# A nanobody against the cyanophage Pam3 plug gp18 domain, mutation by mutation

The most distinctive residue of this site is the target's N-terminal methionine, whose flexible, nonpolar side chain lies by a short strand, with polar and charged loops nearby. The target is a cyanophage baseplate Pam3 plug gp18 domain-containing protein from Pseudomonadota, and the binder is a 124-residue nanobody. All structures and effects on binding here are computed, so they are plausible estimates rather than measurements.

Target sequence: MLIVPLQAIPNQTVTVTLNGQVCQIDVYQTIGGLFVDLYVSNTLIIGGVIAETNNRIVRSAYLGFQGDLAFIDDQSGDEDPYYTGLGTRWNLAYLTPDELAA

Starting nanobody: EVQLLESGGGEVQPGGSLRLSCAASGFTFSNFYMSWYRQAPGKQREWVSYISKGGSTNYAESVKGRFTISRDNAKNTLYLQMSSLRAEDTAVYYCAKIYKINDDYGFILIVDVWGQGTLVTVKP

This is the structural model for those sequences.
Amino acid sequence: MLIVPLQAIPNQTVTVTLNGQVCQIDVYQTIGGLFVDLYVSNTLIIGGVIAETNNRIVRSAYLGFQGDLAFIDDQSGDEDPYYTGLGTRWNLAYLTPDELAA
Amino acid sequence: EVQLLESGGGEVQPGGSLRLSCAASGFTFSNFYMSWYRQAPGKQREWVSYISKGGSTNYAESVKGRFTISRDNAKNTLYLQMSSLRAEDTAVYYCAKIYKINDDYGFILIVDVWGQGTLVTVKP
């Protein structure tokens, strides 16, 4: 897996290339939780996904995203991410197609 | 930095036993799933066993009933007790820190960190 670097801020946009895919990832804190939007090549793949630790974000291969994203809790309370812990306690992981097939 | 160091590998006759150890550091060991994998010469690395944070275990069919995974959270150590060893058990054995990621029909195991490996050779 590969870690997508995030800052501990309430609203951010990260541009990263994942398995040859040029991705824009919006990560934003609300009262209801931390949310993720994913674009590949300027096309929205999925938006408004609530971040839940140890859960795949995209899940569906038919959306045209190779691999998946998931938040992991490095302090392992299995607590869902909150913006103040991004990049330290909670990391956004890219899961490769090979990792998903295993 | 997360580090995993396997030990206890060696040569053993068929039907013999070995106990592998994995010393873990750089993370709160008790908070993570741990796993053993192995790689036989010329083959791809294959899953052997995992153990949950709470001590629940799961095994590959090829080792079920012969191998026992365990953990000592006070010592930050993962174990693999191997018995009734066979020639096909000859491999480099790897300790792994893993994540269990939920999906729609169960889960997948994702390896975060690999150990360096310890060689087990079962000789006639």

Numbering runs sequentially along each chain, with no antibody scheme. At the start, the nanobody's CDR3 spans target Met1, Ile72 and Leu95 and the loop from Asn54 to Arg56. CDR1 meets the target loop from Asp74 to Ser76, and CDR2 reaches target Asp78.

## Tryptophan in place of Tyr99

With tryptophan in place of the binder's Tyr99, predicted binding moves in neither direction. This CDR3 tyrosine rests against target Met1 and Ile72 and hydrogen-bonds to Asp74. The indole keeps the nonpolar contacts and lies along target Asp73 and Asp74 without that bond, while binder Asp112 leaves target Met1. Gains and losses seem to cancel, and the starting design remains the current lead.

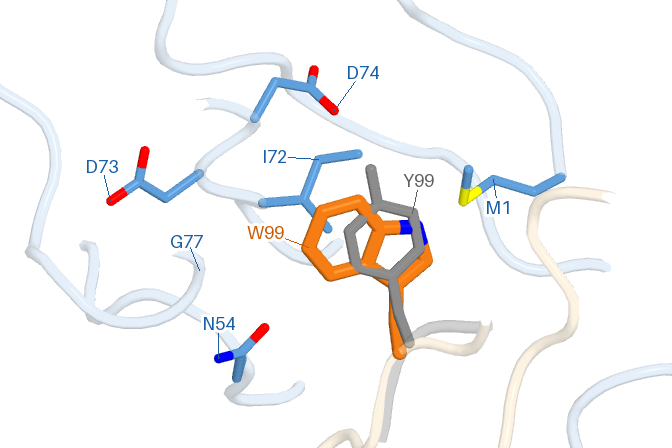
Tryptophan (orange) in place of Tyr99 (gray), with target residues in blue, including Met1, Ile72, Asp73 and Asp74. Each close-up shows one of several predicted models, with close polar atoms joined by dashes; a bond that most other predictions lack is treated as absent in the text.

## Arginine in place of Lys53

Given arginine in place of Lys53, the nanobody is expected to bind much as before. Either side chain reaches from CDR2 to form a salt bridge with target Asp78, so the shape of the cation appears to matter little. Lysine stays.

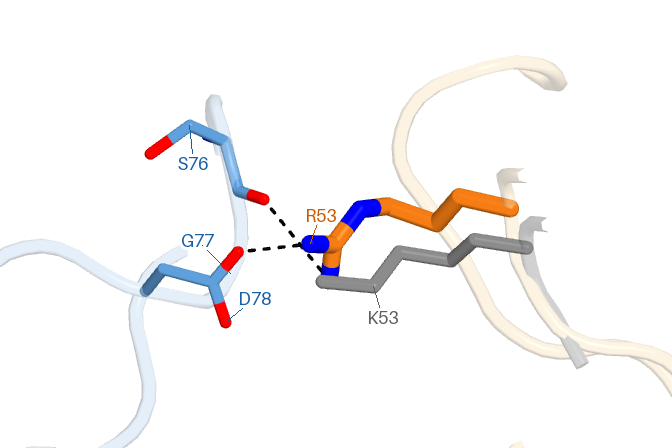
Arginine in place of Lys53, beside target Ser76, Gly77 and Asp78.

## Glutamate in place of Asp104

No real effect on affinity is expected from glutamate in place of Asp104 in CDR3. The salt bridge to target Arg59 fades to a glancing contact, while binder Asn102 gains a backbone hydrogen bond with target Arg56. With the charge conserved, this looks like an even trade, and it is not carried forward.

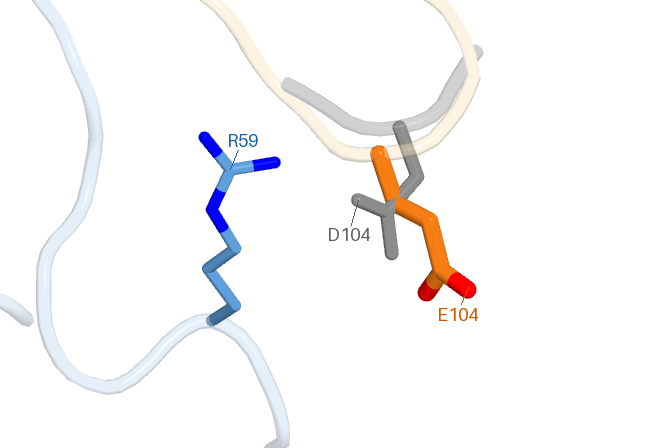
Glutamate in place of Asp104, with target Arg59.

## Methionine in place of Tyr99

Methionine in place of Tyr99 brings a decline in predicted affinity from the current lead. It touches target Ala70 and Ile72 but gives up Met1 and the hydrogen bond to Asp74. Binder Thr28 and Lys97 pick up target Asp74, yet binder Asp103, Ile108 and Ile110 lose target Arg56, Leu100 and Met1, respectively. A flexible chain may brace CDR3 less well than a ring.

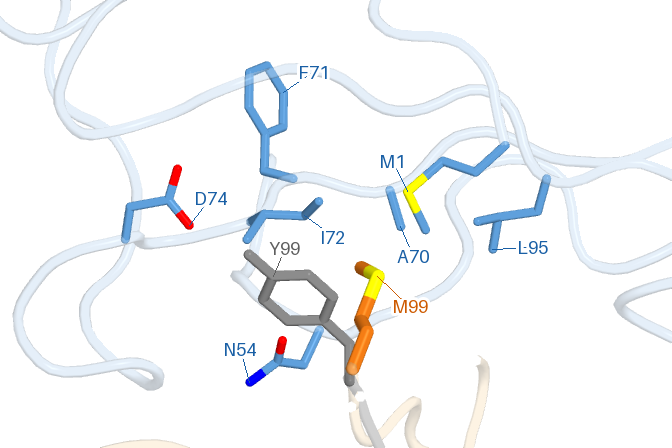
Methionine in place of Tyr99, among target Met1, Ala70, Ile72 and Asp74.

## Glutamine in place of Ile101

The mutant with glutamine in place of Ile101 is predicted to bind far more loosely than the current lead. The CDR3 isoleucine lies against target Asn54 and Asn55, whereas the mutant cannot be placed reliably. Polar as those neighbours are, the position seems to suit a nonpolar side chain.

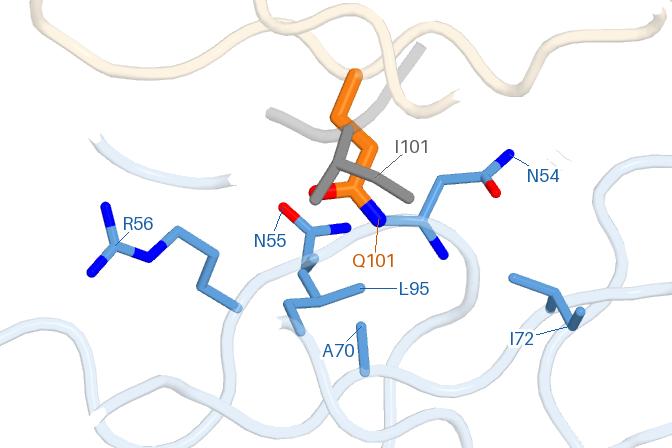
Glutamine in place of Ile101, overlaid on the earlier pose near target Asn54, Asn55 and Leu95.

## Glutamine in place of Tyr99

Glutamine in place of Tyr99 sends predicted binding downward. The amide hydrogen-bonds to target Asn54 and still touches Ile72, but no longer engages Met1 or Asp74. CDR1 also rearranges its hydrogen bonds along target Gln75 and Ser76. The new polar contacts apparently do not repay the loss of the ring, so tyrosine stays.

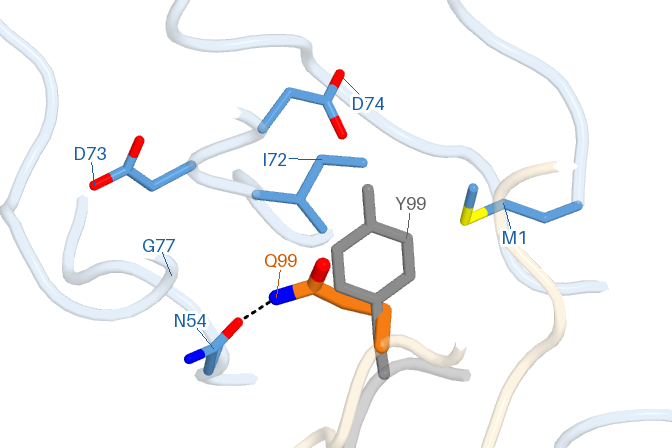
Glutamine in place of Tyr99, with target Met1, Asn54, Ile72 and Asp74.

## Proline in place of Ile101

With proline in place of Ile101, the nanobody is predicted to bind more readily, and this mutant becomes the current lead. The residue exchanges target Asn54 and Asn55 for Leu95, a better match for its hydrocarbon ring. In CDR1, Phe27 now meets target Asp74, and Thr28 hydrogen-bonds to the backbone of target Asp74 and Gln75, although binder Tyr99 loses its bond to Asp74. Proline restricts the backbone, so it may hold CDR3 in a shape that lets both loops seat together.

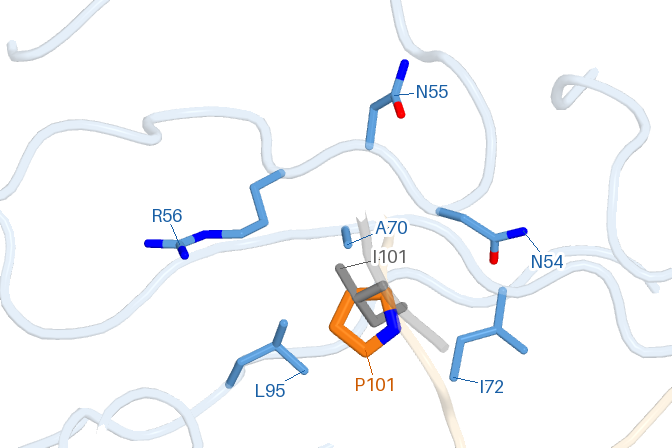
Proline in place of Ile101, with target Asn54, Asn55 and Leu95.

## Threonine in place of Lys100

The predicted effect of threonine in place of the binder's Lys100 is strongly detrimental. The lysine only grazes target Asn54, yet without it no dependable binding mode emerges. The direct contacts do not explain so large a loss.

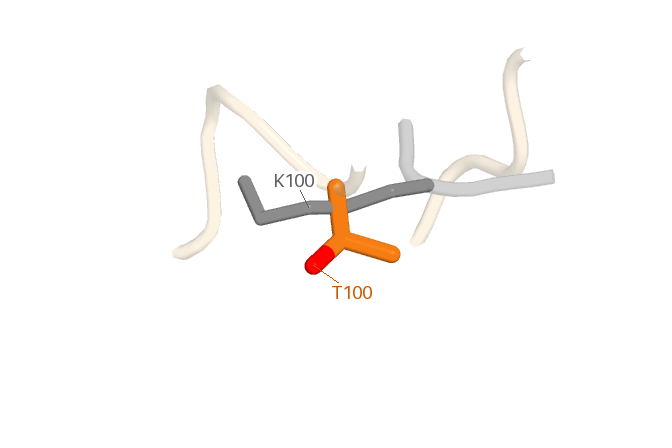
Threonine in place of Lys100, with no target residue near enough to draw.

## Glutamine in place of Asp103

Glutamine in place of Asp103 gives a steep decline from the current lead in computed affinity. The CDR3 aspartate forms a salt bridge with target Arg56, and the mutant's placement is uncertain. A neutral amide presumably cannot replace that charge pairing.

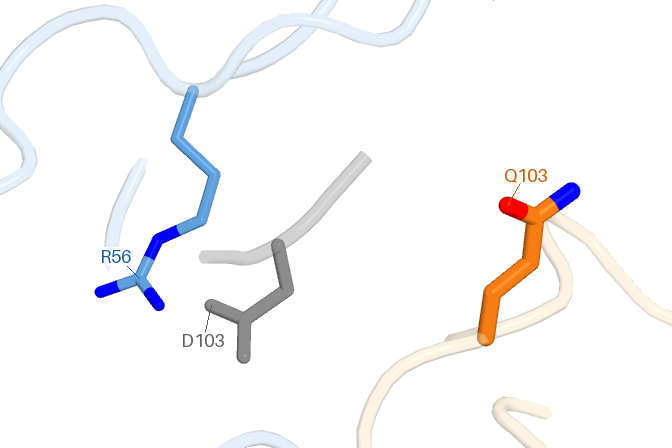
Glutamine in place of Asp103, overlaid on the earlier pose beside target Arg56.

## Tyrosine in place of Pro101

Tyrosine in place of Pro101 is expected to make binding far looser. Proline sits against target Leu95, while the tyrosine mutant has no well-defined position on the target. Taken with isoleucine and glutamine, this suggests a place for a compact, nonpolar residue, and proline stays.

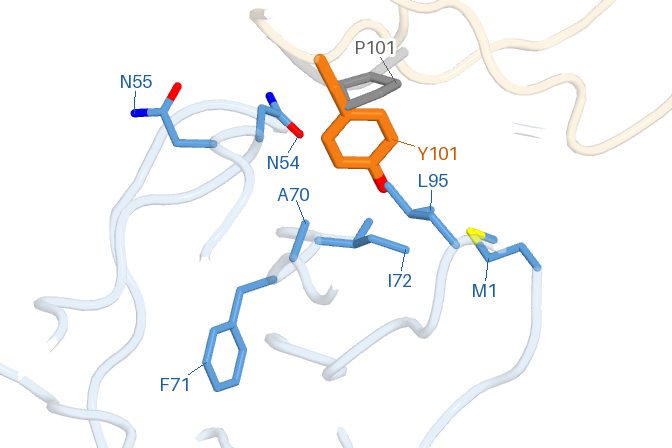
Tyrosine in place of Pro101, among target Asn54, Ala70, Ile72 and Leu95.

## Isoleucine in place of Tyr99

Isoleucine in place of Tyr99 moves predicted binding sharply downward. In the current lead, the tyrosine nestles among target Met1, Asn54, Ala70, Ile72 and Leu95 and hydrogen-bonds to the backbone of Phe71. The mutant yields no trustworthy complex. Hydrophobicity alone seems insufficient, perhaps because a short, branched chain cannot fill the space of a flat ring.

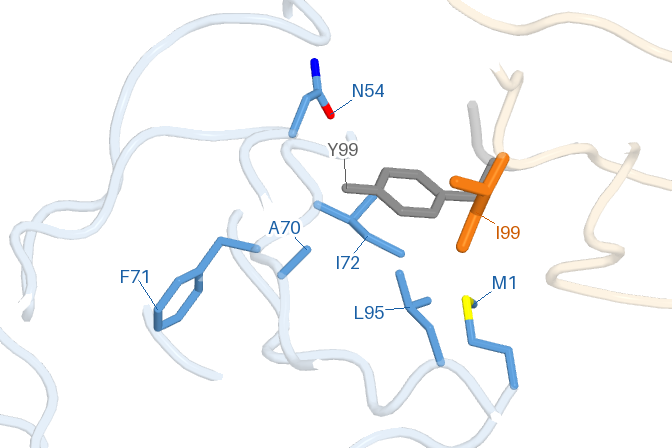
Isoleucine in place of Tyr99, overlaid on the earlier pose among target Met1, Ala70, Ile72 and Leu95.

## Tryptophan in place of Asp112

Carrying tryptophan in place of Asp112, the nanobody is predicted to bind much less readily. This CDR3 aspartate touches target Met1 and sits close to the like charge of target Asp74. Tryptophan removes that repulsion and contacts target Met1, Ile72 and Asp74, but binder Phe27 and Thr28 lose contacts with target Asp74 and Gln75. The bulky indole probably makes its gains at CDR1's expense.

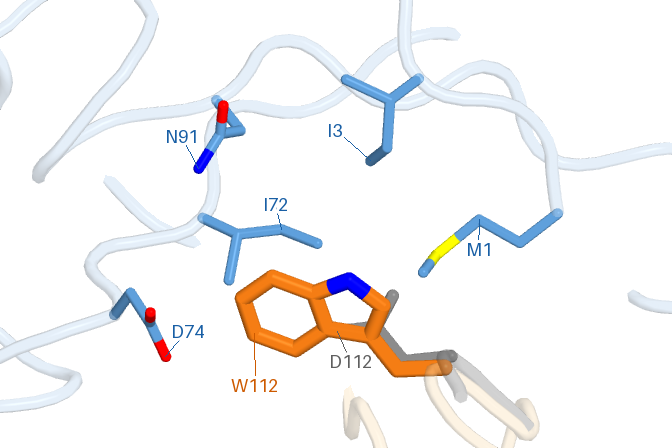
Tryptophan in place of Asp112, with target Met1, Ile72 and Asp74.

## Glutamate in place of Asn102

Glutamate in place of Asn102 is highly detrimental to modelled affinity. The CDR3 asparagine lies against target Asn54, pairs with it backbone to backbone, and hydrogen-bonds to target Asn55. The mutant cannot be positioned with any certainty. A longer, charged side chain may disrupt this close polar fit.

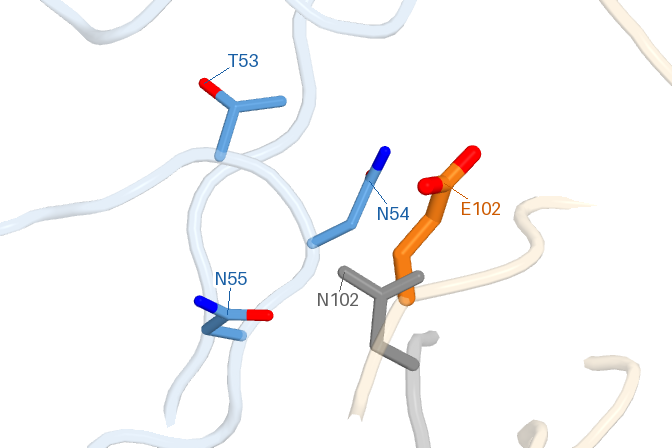
Glutamate in place of Asn102, overlaid on the earlier pose by target Thr53, Asn54 and Asn55.

## Asparagine in place of Tyr99

With asparagine in place of Tyr99, predicted affinity falls far below the current lead's. No reliable arrangement replaces the one in which the ring spans target Met1, Ala70, Ile72 and Leu95. Asparagine is likely both too small and too polar for that patch.

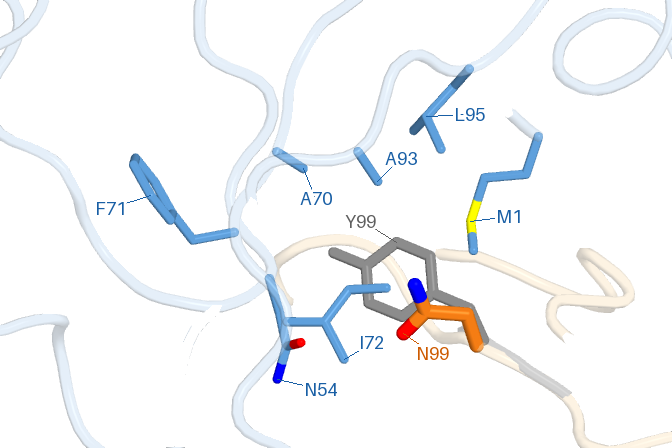
Asparagine in place of Tyr99, overlaid on the earlier pose among target Met1, Ala70, Ile72 and Leu95.

## Lysine in place of Phe27

Lysine in place of Phe27 gives a complex predicted to be much looser. The CDR1 phenylalanine leans on target Asp74, and although lysine could in principle pair with that acid, the mutant finds no convincing orientation. The ring may also support the shape of CDR1.

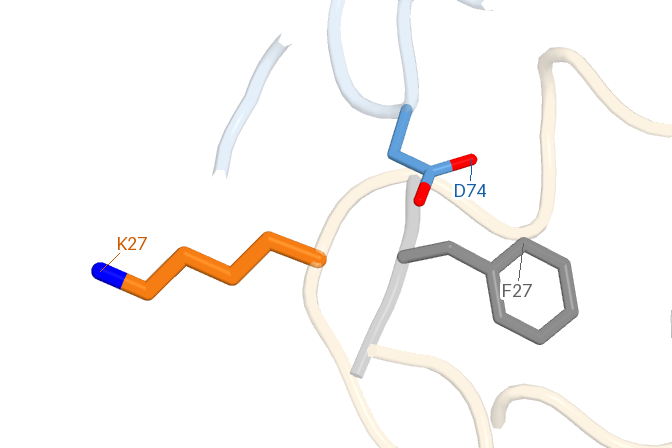
Lysine in place of Phe27, overlaid on the earlier pose next to target Asp74.

## Glutamine in place of Asp104

For glutamine in place of Asp104, the direction of predicted binding is steeply downward. In this background, neither residue makes a lasting contact with the target. The nanobody nevertheless shifts, and its Pro101, Asp103 and Ile108 lose target Leu95, Arg56 and Leu100, respectively. Since glutamate is tolerated in the starting design, the negative charge may help to position CDR3 indirectly.

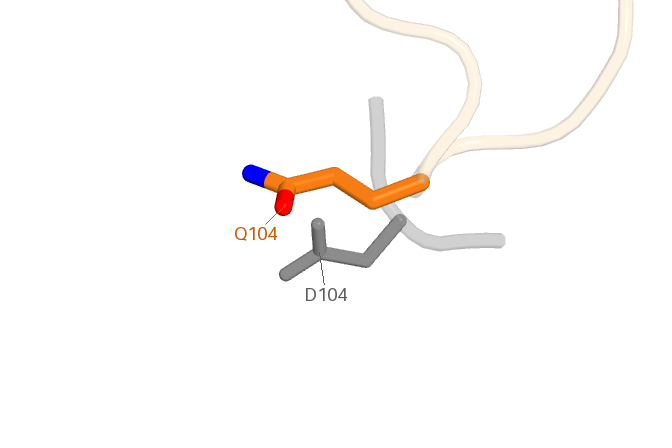
Glutamine in place of Asp104, with the earlier binder overlaid on the new pose and no target residue near enough to draw.

## Glutamine in place of Tyr99, alongside Pro101

With glutamine in place of Tyr99, now in the Pro101 background, the nanobody is expected to bind far less readily. In the starting design this amide finds target Asn54, but here the whole complex is left uncertain. The current lead may depend more heavily on the ring's fit between target Met1 and Leu95.

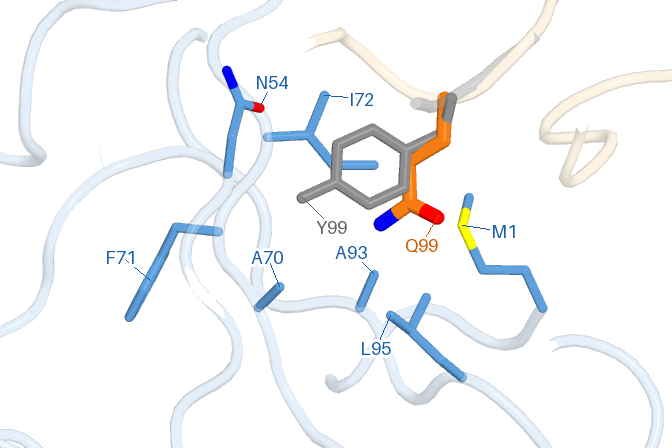
Glutamine in place of Tyr99, overlaid on the earlier pose with target Met1, Asn54, Ile72 and Leu95.

## Phenylalanine in place of Tyr99

Phenylalanine in place of Tyr99 has a beneficial effect on predicted affinity, and this mutant becomes the current lead. The ring keeps its contacts with target Met1, Asn54, Ala70, Ile72 and Leu95. The hydrogen bond to target Phe71 disappears, as does the contact between binder Pro101 and target Leu95. The contacts alone do not explain the gain, but burying a hydroxyl in this largely nonpolar patch may cost more than its bond returns.

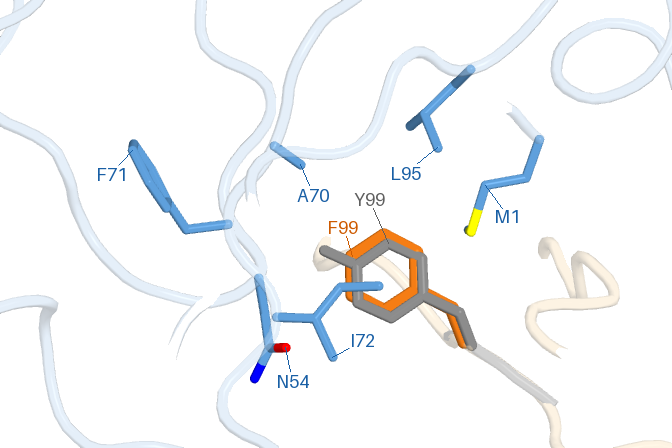
Phenylalanine in place of Tyr99, among target Met1, Asn54, Ala70, Phe71, Ile72 and Leu95.

## Leucine in place of Lys100

Leucine in place of the binder's Lys100 produces a large predicted decline from the current lead. Lysine again only brushes target Asn54, yet the leucine mutant, like the threonine one, has no credible placement. The lysine's charge or its influence on loop shape may matter, though the contacts cannot tell us.

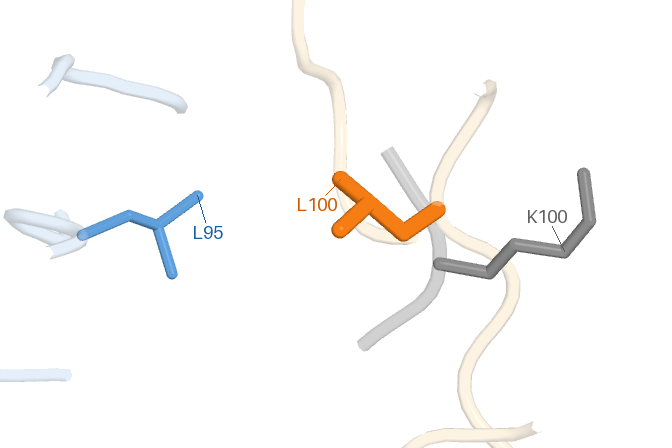
Leucine in place of Lys100, with target Leu95.

## The resulting design

The best design overall carries proline in place of Ile101 and phenylalanine in place of Tyr99. It is predicted to bind far better than the starting nanobody, and its interface is modelled with confidence.

Final nanobody: EVQLLESGGGEVQPGGSLRLSCAASGFTFSNFYMSWYRQAPGKQREWVSYISKGGSTNYAESVKGRFTISRDNAKNTLYLQMSSLRAEDTAVYYCAKIFKPNDDYGFILIVDVWGQGTLVTVKP

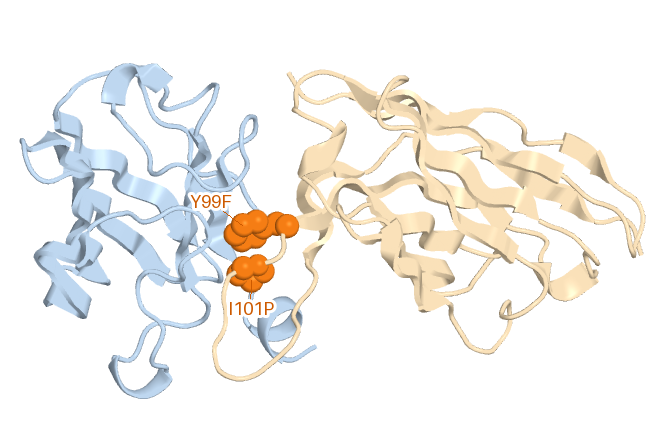
The whole final complex, with the target pale blue, the binder pale orange and the side chains that differ from the start as orange spheres.

## What this target wants from a binder

The predictions favor an aromatic ring at binder position 99, set against target Met1, Ala70, Ile72 and Leu95. Phenylalanine does best, and tryptophan matches tyrosine in the starting design. Position 101 appears to suit a compact, nonpolar residue, preferably proline. Binder Ile110, never mutated here, adds nonpolar contact with target Met1 and Leu95.

Around that core, the models favor a close polar fit. On one side, binder Asn102 hydrogen-bonds to target Asn54 and Asn55, and binder Asp103 pairs with target Arg56. On the other, binder Phe27, Thr28, Asn31 and Phe32 hold the target loop from Asp74 to Ser76 through ring contacts and hydrogen bonds to its backbone, while binder Lys97 forms a salt bridge with target Asp74.

Charge-preserving mutations at binder positions 53 and 104 look neutral in the starting design. The predictions argue against nonaromatic residues at 99, glutamine or tyrosine at 101, glutamate at 102, neutralizing 103 or 104, lysine at 27 and tryptophan at 112. They also favor keeping binder Lys100, which, like Asp104, seems to matter far more than its scant contact with the target would suggest.